# Reading an antibody interface with ribosomal protein uL18

The target is large ribosomal subunit protein uL18 from Protochlamydia amoebophila: MINQANKTAKLRVKRAVRVRKHLRGTGLKPRLCVVKSNSHIQAQLIDDETGTTLGGTATFAKEYRNTEFCKKNKASARKLGEQIAEIAKSKNIKEVVFDRGPFKYHGILAELANAARAGGLQF

The starting antibody Fv, numbered sequentially along each chain (H: for heavy, L: for light, no prefix for the target), is: VH: QVQLVQSGAEVKKPGASVKVSCKGSGYGSDNYDLHWVRQAPGQRLEWIGEIDFIFGRKKYNQKFKGRVTLTVDISASTAYMELSSLRSEDTAVYYCARNIGPTSDQMEIWGQGTLVTVSS VL: DVVMTQSPLSLPVTPGEPASISCRSSQSLLDDDDYNLLNWYLQKPGQSPQLLIYGASKRASGVPDRFSGSGSGTDFTLKISRVEAEDVGVYYCMQDLHVPYTFGQGTKVEIK

Here is the predicted structure of the unmutated complex.
């Protein structure tokens, strides 16, 4: 039970979280940030309130070296989408704010996002 | 049903500014792009710019950079386009448009348009 | 800026006849995912524009199948297999690969 002083502090934190949720990712609803480079794809779950990465995956990660998933292609994108959904699940994250950056929603980006949704992420 | 409702028509003199509002049903949980497009009488559509509603990232048509400002008020679900140093050739209908959800790119939902008339 | 050139600019039609509108861009609209960022809009008289086709060939929700898009790179076509009276208006192609995004001049389709 929250006492009166603790209740006031929690209301202030709740208001701050609500405003930042509308603007950026939070620990409860992090930003799913997807980046495409020339050769690779990267996905991260970011808590913008603390400036920390809650989890991430990329085609250049060690577990994908010497596999079919180390390249910038649709199969790798699907694998990363599955992985980021598993990471989110392990951290009890169900909802994200999707941030595709400057990239258009099709091809590789869409494959990753569709796989993440299929893995249970809501956005 | 998602709708974009724009502010009413405006008459301005050269050198003035105009601020057009675009109110929608988006409440910050989903990301989308809000575009501004204008159409002078008898002319083609002309893209002005866009603003990423949640993250505030902006892209501008360089033709308008320095004169146009795109902003959002997330809590009011309202986007704004302000155009300064108005000239007679800025007379046009101004539209806002957005994609329907975070996994779409197209201008699928359009406001009704706002006529801005610039005359002496 | 990417220049979008439509042909014809005026297209009088008899209802039931097919119609075809060409759009040419000054730069390729194919991105590194082999996706063409070419869209078609219809602006009916007195209305806001409405999306018809995206990705060069994909119909937007609720768009009748008499509308079809084709093409790749720099050359694109919108076809209406049988024009109906409700199809009158100005058709615009639009590219959204290169900033600033740009529209064609428009093709006015009207009943003759």
């Amino acid at each position: 039970m929250i006492n009166q002083a603790n209740k006031t502090a929690k209301l202030r934190v709740k208001r701050a979280v609500r405003v930042r949720k509308h603007l950026r990712g939070t620990g409860l609803k992090p930003r799913l940030c997807v980046v495409k480079s020339n050769s690779h794809i990267q996905a991260q779950l970011i808590d913008d309130e603390t400036g920390t990465t809650l989890g991430g995956t990329a085609t250049f990660a060690k577990e994908y070296r010497n596999t079919e998933f180390c390249k910038k292609n649709k199969a790798s994108a699907r694998k990363l989408g599955e992985q980021i959904a598993e990471i989110a699940k392990s951290k009890n994250i169900k909802e994200v704010v999707f941030d595709r950056g400057p990239f258009k929603y099709h091809g590789i980006l869409a494959e990753l996002a569709n796989a993440a949704r299929a893995g249970g992420l809501q956005f | 049903q998602v709708q974009l409702v724009q502010s009413g028509a405006e008459v301005k003199k050269p050198g003035a500014s105009v601020k057009v509002s675009c109110k929608g049903s988006g409440y910050g949980s989903d990301n989308y792009d809000l575009h501004w497009v204008r159409q002078a009488p008898g002319q083609r559509l002309e893209w002005i710019g866009e603003i990423d509603f949640i993250f505030g990232r902006k892209k501008y048509n360089q033709k308008f950079k320095g004169r146009v400002t795109l902003t959002v008020d997330i809590s009011a679900s309202t986007a704004y386009m302000e155009l300064s140093s108005l000239r007679s050739e800025d007379t046009a209908v101004y539209y806002c448009a957005r994609n329907i959800g975070p996994t779409s790119d197209q201008m699928e939902i359009w406001g009704q348009g706002t006529l801005v008339t610039v005359s002496s | 800026d990417v220049v979008m050139t439509q042909s014809p600019l005026s297209l009088p039609v008899t209802p039931g006849e097919p119609a075809s509108i060409s759009c040419r861009s000054s730069q390729s609209l194919l991105d590194d995912d082999d996706y063409n960022l070419l869209n078609w809009y219809l602006q009916k008289p007195g209305q806001s524009p409405q999306l018809l086709i995206y990705g060069a060939s994909k119909r937007a929700s609720g768009v009748p199948d008499r509308f079809s898009g084709s093409g790749s790179g720099t050359d694109f076509t919108l076809k209406i297999s049988r024009v109906e009276a409700e199809d009158v208006g100005v058709y615009y192609c639009m590219q959204d690969l290169h900033v600033p995004y740009t529209f064609g001049q428009g093709t006015k389709v009207e009943i003759k």

All structures here are computed, and the effect of each mutation is inferred from how a structure prediction model rates the interface, not from measurement.

## The heavy-chain loops, from D99 to Y105

The first mutant combines H:D33E and H:F55Y, and predicted affinity falls relative to the starting design, our initial reference. In the reference, H:D33 of CDR-H1 forms a salt bridge with R100, while H:F55 of CDR-H2 lies against the strand residues R31, V97 and D99. The mutations look conservative, adding a methylene to the acid and a hydroxyl to the ring, yet the model cannot place the mutant reliably. Either site may be short of room, but the pair does not tell us which.

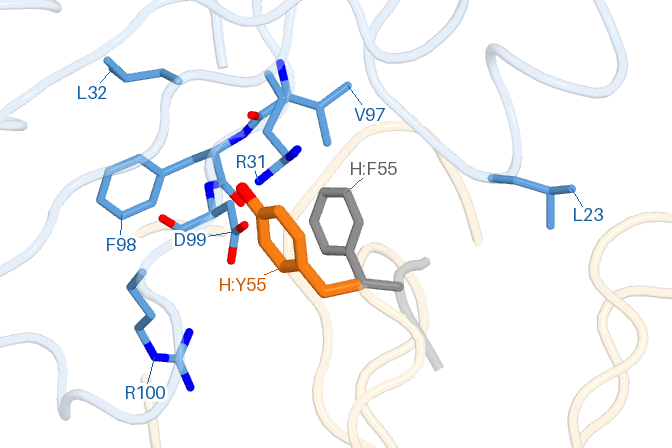
H:F55Y overlaid on the reference pose near R31, V97 and D99, with the old side chain gray, the new one orange and target residues blue, as in all close-ups. The close-ups each come from a single predicted structure, whose polar contacts are dashed; the text goes by what most predictions agree on, which may be fewer bonds.

H:D105L, in CDR-H3, gives a predicted loss. The aspartate rests against K104 and Y105 and hydrogen bonds to the Y105 backbone. Leucine has a similar branched shape, but its side chain can neither form that bond nor complement the nearby positive charge. The mutant has no dependable pose, so we can only infer that this site needs polar chemistry as well as shape.

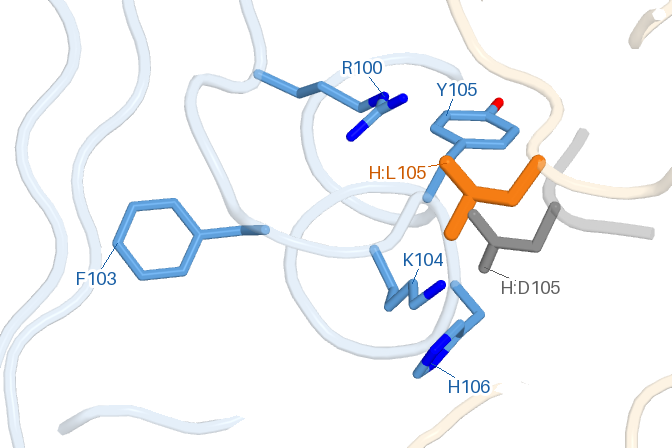
H:D105L beside R100, K104 and Y105.

## CDR-L1 and its surroundings at K36 and H106

With H:G28D and L:D33L together, the modelled interface deteriorates. H:G28 has no consistent partner on the target, whereas L:D33 pairs with K36 and lies against H106 and G107. Removing that salt bridge is a plausible cause. However, replacing a glycine can also alter a loop's conformation, and the mutant's placement is too uncertain to separate these effects.

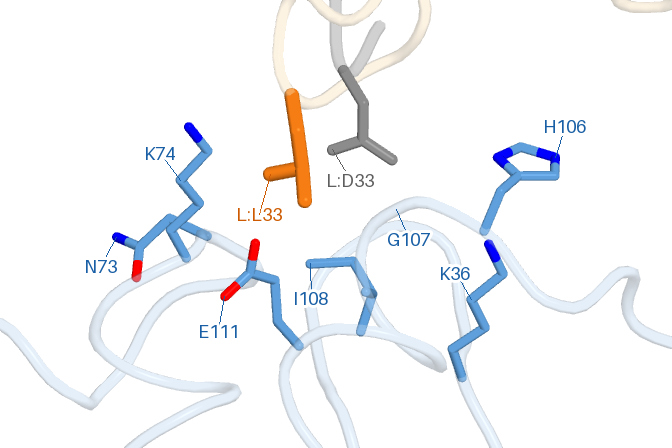
L:D33L among K36, H106, G107 and I108.

L:D33E on its own raises predicted affinity. Glutamate keeps the K36 salt bridge and the packing against H106 and G107, and it also reaches I108, touching it and hydrogen bonding to its backbone. The extra methylene seems to let the same charge serve both the lysine and this helical residue. Elsewhere, the H:P102 backbone gains a hydrogen bond to R100, and framework residue H:I74 loses contact with H22. This mutant becomes the reference.

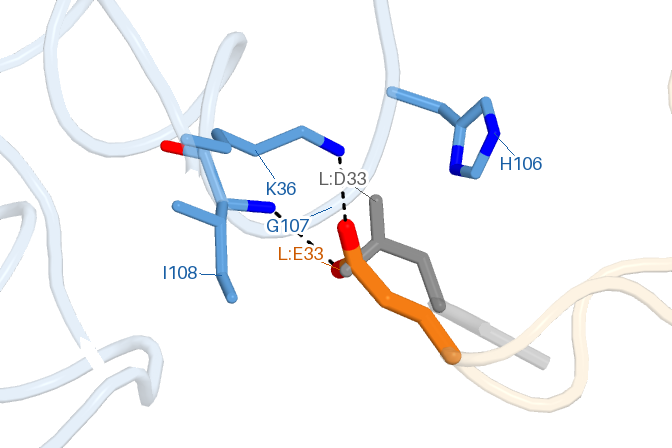
L:D33E with K36, H106, G107 and I108.

Pairing H:S104D with L:E33W produces a large predicted loss. Tryptophan cannot reproduce the glutamate's salt bridge to K36, and its bulk may fit poorly beside G107 and I108. H:S104 bonds to R100 through its backbone, which aspartate could in principle still do, although it puts another negative charge next to H:D105. The model finds no convincing arrangement, and neither mutation can take the blame alone.

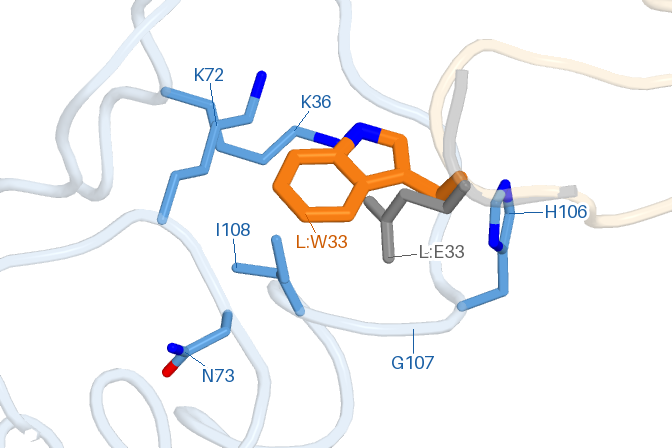
L:E33W superimposed on the reference pose, near K36, H106, G107 and I108.

L:L37I leaves predicted affinity essentially unchanged. Leucine sits against K104, while isoleucine only grazes K104 and H106. Moving the branch point loosens this contact at no evident cost, which suggests that the exact shape of the hydrophobic side chain matters little. The reference keeps leucine.

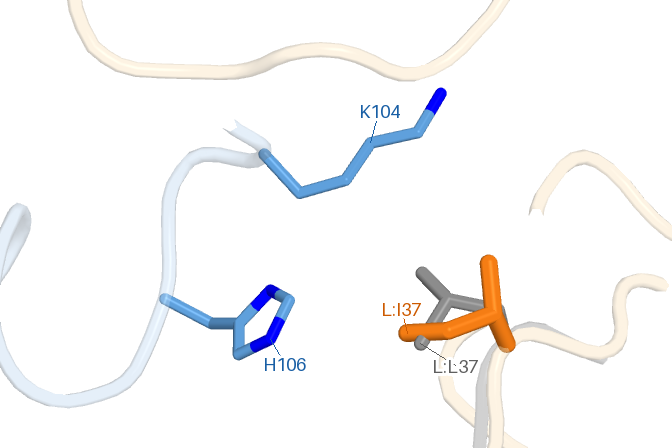
L:L37I next to K104 and H106.

The L:D31A mutant is, by the model, far less likely to bind. L:D31 hydrogen bonds to H106, the loop residue that L:E33 and L:Y35 also lean on. Alanine has no polar group to offer and may be too short to engage the histidine at all, and the predicted complex becomes ill-defined. Because the mutation comes alone, it shows directly how much the prediction depends on this small side chain.

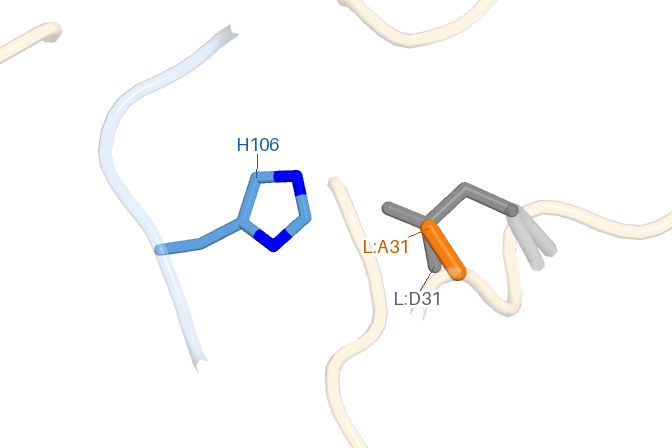
L:D31A facing H106.

Combining H:F55D with L:D31T yields what is expected to be a weaker binder. The phenylalanine had covered R24, R31, V97 and D99. In a shifted pose, the aspartate instead forms a salt bridge with R15 and a backbone hydrogen bond to R18. H:D105 gains a salt bridge to R100, but H:R57 leaves D99 and R31, and H:P102 loses its bond to R100. Threonine still touches H106, though without the hydrogen bond, which may be why this mutant suffers less than L:D31A. The effects cannot be separated, but new salt bridges clearly do not guarantee a predicted gain.

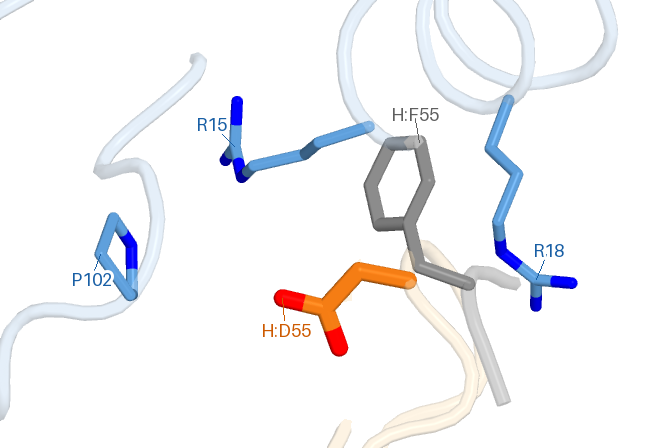
H:F55D with R15, R18 and P102, the reference binder overlaid on the mutant's pose.

Predicted affinity drops with L:D32S. In the reference, this aspartate forms a salt bridge with K72, in a target loop. Serine, shorter and uncharged, finds no lasting partner, and L:D96 in CDR-L3 also loses its packing against K104. The acidic run in CDR-L1 appears well matched to the lysines on this side of the target.

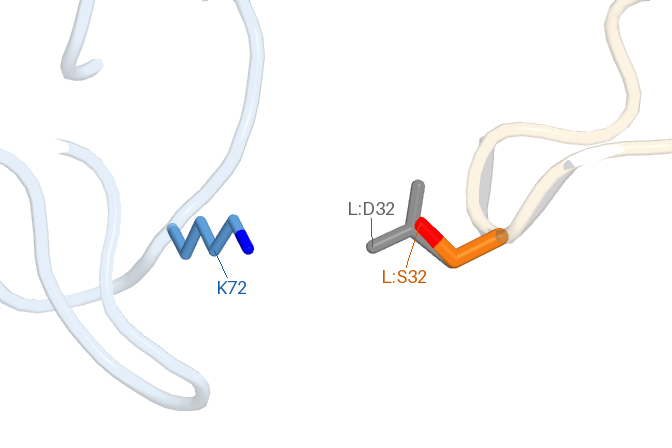
L:D32S near K72.

## The heavy chain around L23 and V97 to R100

The next mutant carries H:R57K and H:K59A, and its modelled interface deteriorates. H:R57 had paired with D99, despite lying near the like charge of R31, and H:K59 had only brushed P102. Neither replacement holds a contact. The binder shifts, gaining salt bridges from H:E50 to K104 and from H:D52 to R100, plus contact between H:I54 and H22, but H:F55 comes away from R31, V97 and D99. Arginine's longer, broader side chain may help hold CDR-H2 on this surface, though H:K59A could also contribute to the loss.

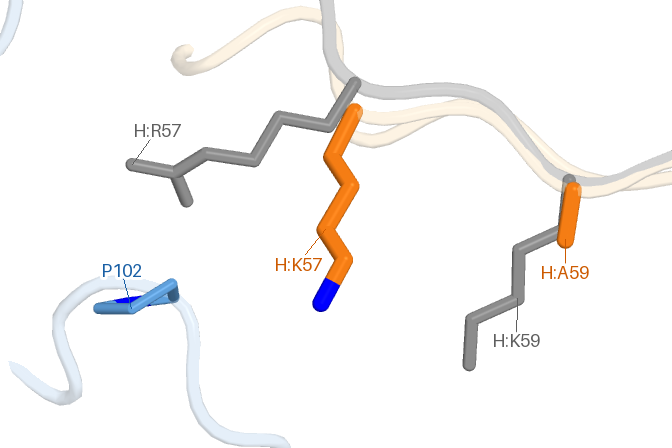
H:R57K and H:K59A with target residue P102, the reference binder superimposed on the mutant's pose.

H:N31F causes a steep fall in predicted affinity. The asparagine makes only glancing contact with F98, so lost contacts hardly explain the size of the effect, and the mutant offers no trustworthy pose to inspect. Perhaps there is no room for a ring so close to the target strand. A lightly engaged position is not necessarily free to vary.

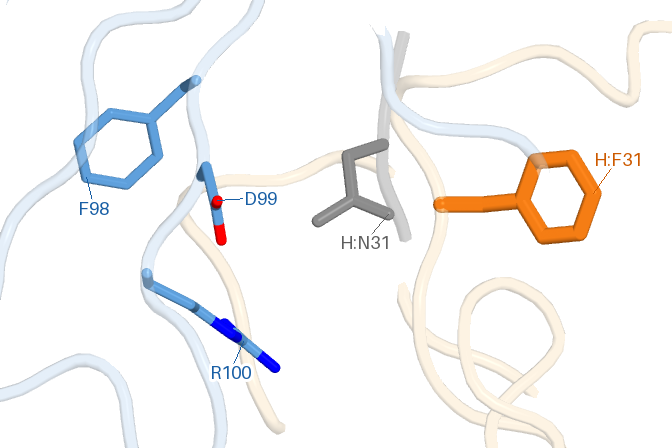
H:N31F beside F98, D99 and R100.

With H:I54P, the modelled interface improves. The isoleucine touched L23 in the starting design but has no stable contact in the current reference. Proline settles against both L23 and V97. Its compact nonpolar ring suits these aliphatic side chains, and its restricted backbone may steady CDR-H2. Farther away, H:D105 gains a salt bridge to R100 and H:R57 is no longer close to R31, although H:K59 approaches the like charge of K104 and L:D96 stops packing against that lysine. H:I54P joins L:D33E in the reference.

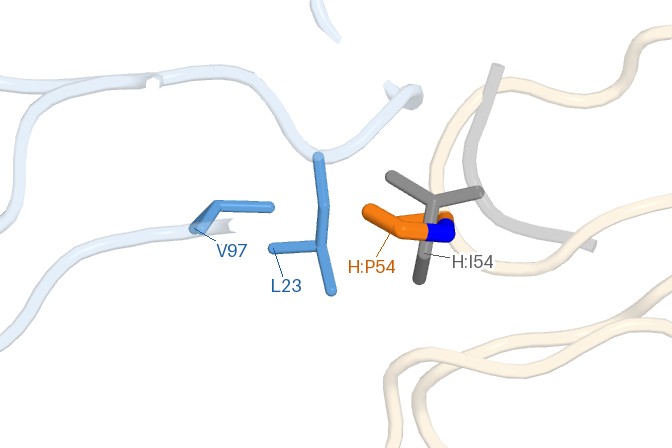
H:I54P with L23 and V97.

Together, H:N31Q and H:D33E bring a predicted loss. In the updated reference, H:N31 hydrogen bonds to the F98 backbone, whereas glutamine merely skims L23 and F98. Glutamate at H:33 keeps the salt bridge with R100, but H:D105 loses its own bridge to that arginine. Each mutation preserves a functional group while lengthening its tether, so the likely problem is geometry, at either site or both. The same aspartate-to-glutamate step helped at L:33, a reminder that the value of extra reach depends on the site.

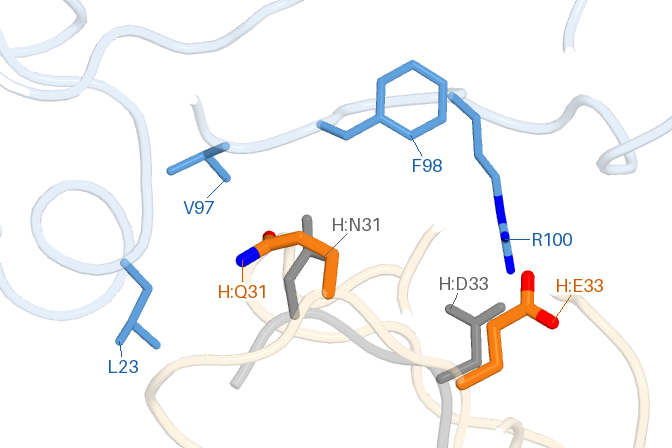
H:N31Q and H:D33E near L23, V97, F98 and R100.

H:F55R is expected to make a much weaker binder. The phenylalanine ring spans R31, V97 and D99. Arginine might seem a good partner for D99, but it replaces a flat nonpolar surface with a positive charge near both R31 and H:R57, and the model no longer settles on a pose. A preference for an uncharged, nonpolar ring would also fit the tyrosine and aspartate mutants, though each of those carried another mutation.

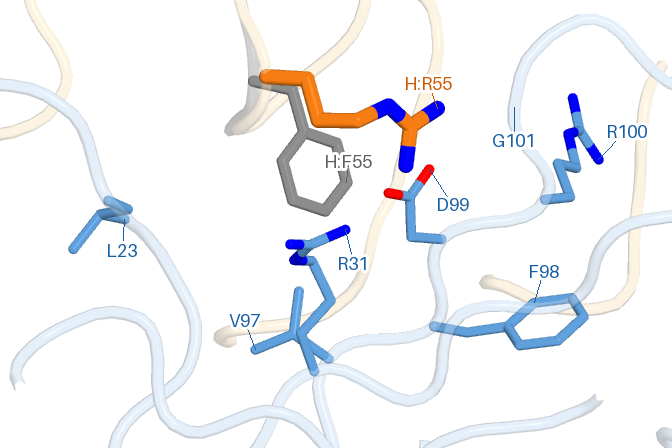
H:F55R placed on the reference pose, by R31, V97 and D99.

Introducing H:F53V with H:S104A gives a predicted gain. Neither phenylalanine nor valine at H:53 has a persistent target contact, and alanine at H:104 retains serine's backbone hydrogen bond to R100. The visible difference is that H:K59 no longer sits near K104, which may relieve some repulsion. Otherwise the contacts do not explain the gain, and it cannot be assigned to either mutation. Both enter the reference.

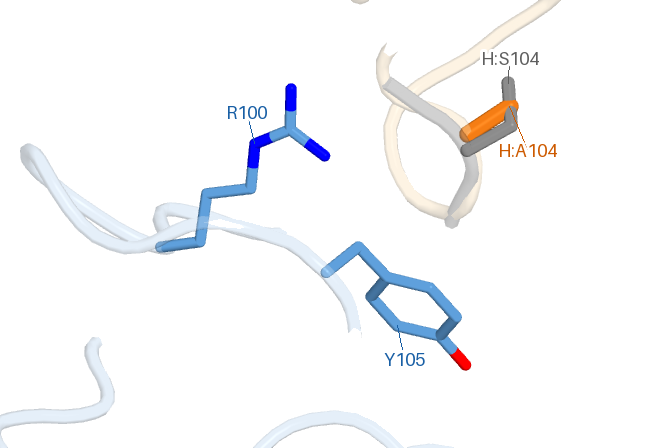
H:S104A beside R100 and Y105.

## The interface as a whole

The best design overall carries L:D33E, H:I54P, H:F53V and H:S104A. It is predicted to be a much stronger binder than the starting Fv, with moderate confidence in the modelled interface.

Its sequence is: VH: QVQLVQSGAEVKKPGASVKVSCKGSGYGSDNYDLHWVRQAPGQRLEWIGEIDVPFGRKKYNQKFKGRVTLTVDISASTAYMELSSLRSEDTAVYYCARNIGPTADQMEIWGQGTLVTVSS VL: DVVMTQSPLSLPVTPGEPASISCRSSQSLLDDEDYNLLNWYLQKPGQSPQLLIYGASKRASGVPDRFSGSGSGTDFTLKISRVEAEDVGVYYCMQDLHVPYTFGQGTKVEIK

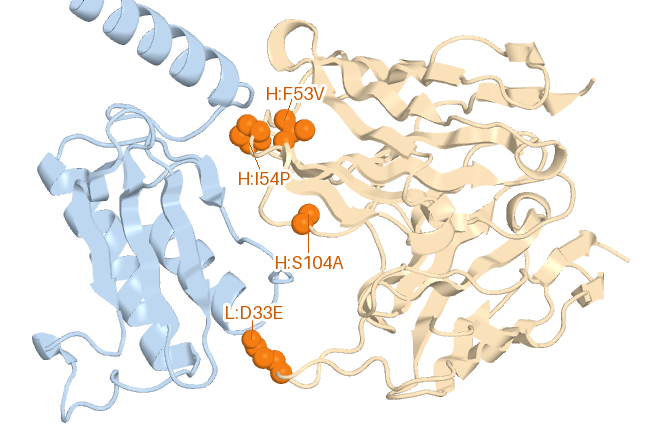
The whole final complex, with the target pale blue, the binder pale orange and side chains that differ from the start shown as orange spheres.

The predictions favor acidic side chains of well-matched length against this basic surface. On the light chain, that means glutamate at L:33, reaching both K36 and the I108 backbone, and aspartate at L:31 for H106. Aspartate is also preferred to serine at L:32, although its K72 bridge is not a steady feature of the final model. L:Y35 adds packing at H106, while L:L37, L:D96 and L:Y101 gather around K104.

On the heavy chain, the favored designs keep short polar residues near the target strand: H:N31 for the F98 backbone, and H:D33 and H:D105 for R100. CDR-H3 also engages R100 through its backbone, for which alanine at H:104 suffices. H:T103, never varied here, nestles among F98, Y105, R117 and F123. In CDR-H2, the model favors proline at H:54 and phenylalanine at H:55 over the patch around L23 and V97, with H:R57 alongside to pair with D99.

The predictions argue against removing the contacting acids, putting a charge at H:55, or placing bulky aromatics at H:31 or L:33. Even conservative mutations call for care, since the mutants that lengthen H:N31 or H:D33, or exchange H:R57 for lysine, all show predicted losses in the combinations tried.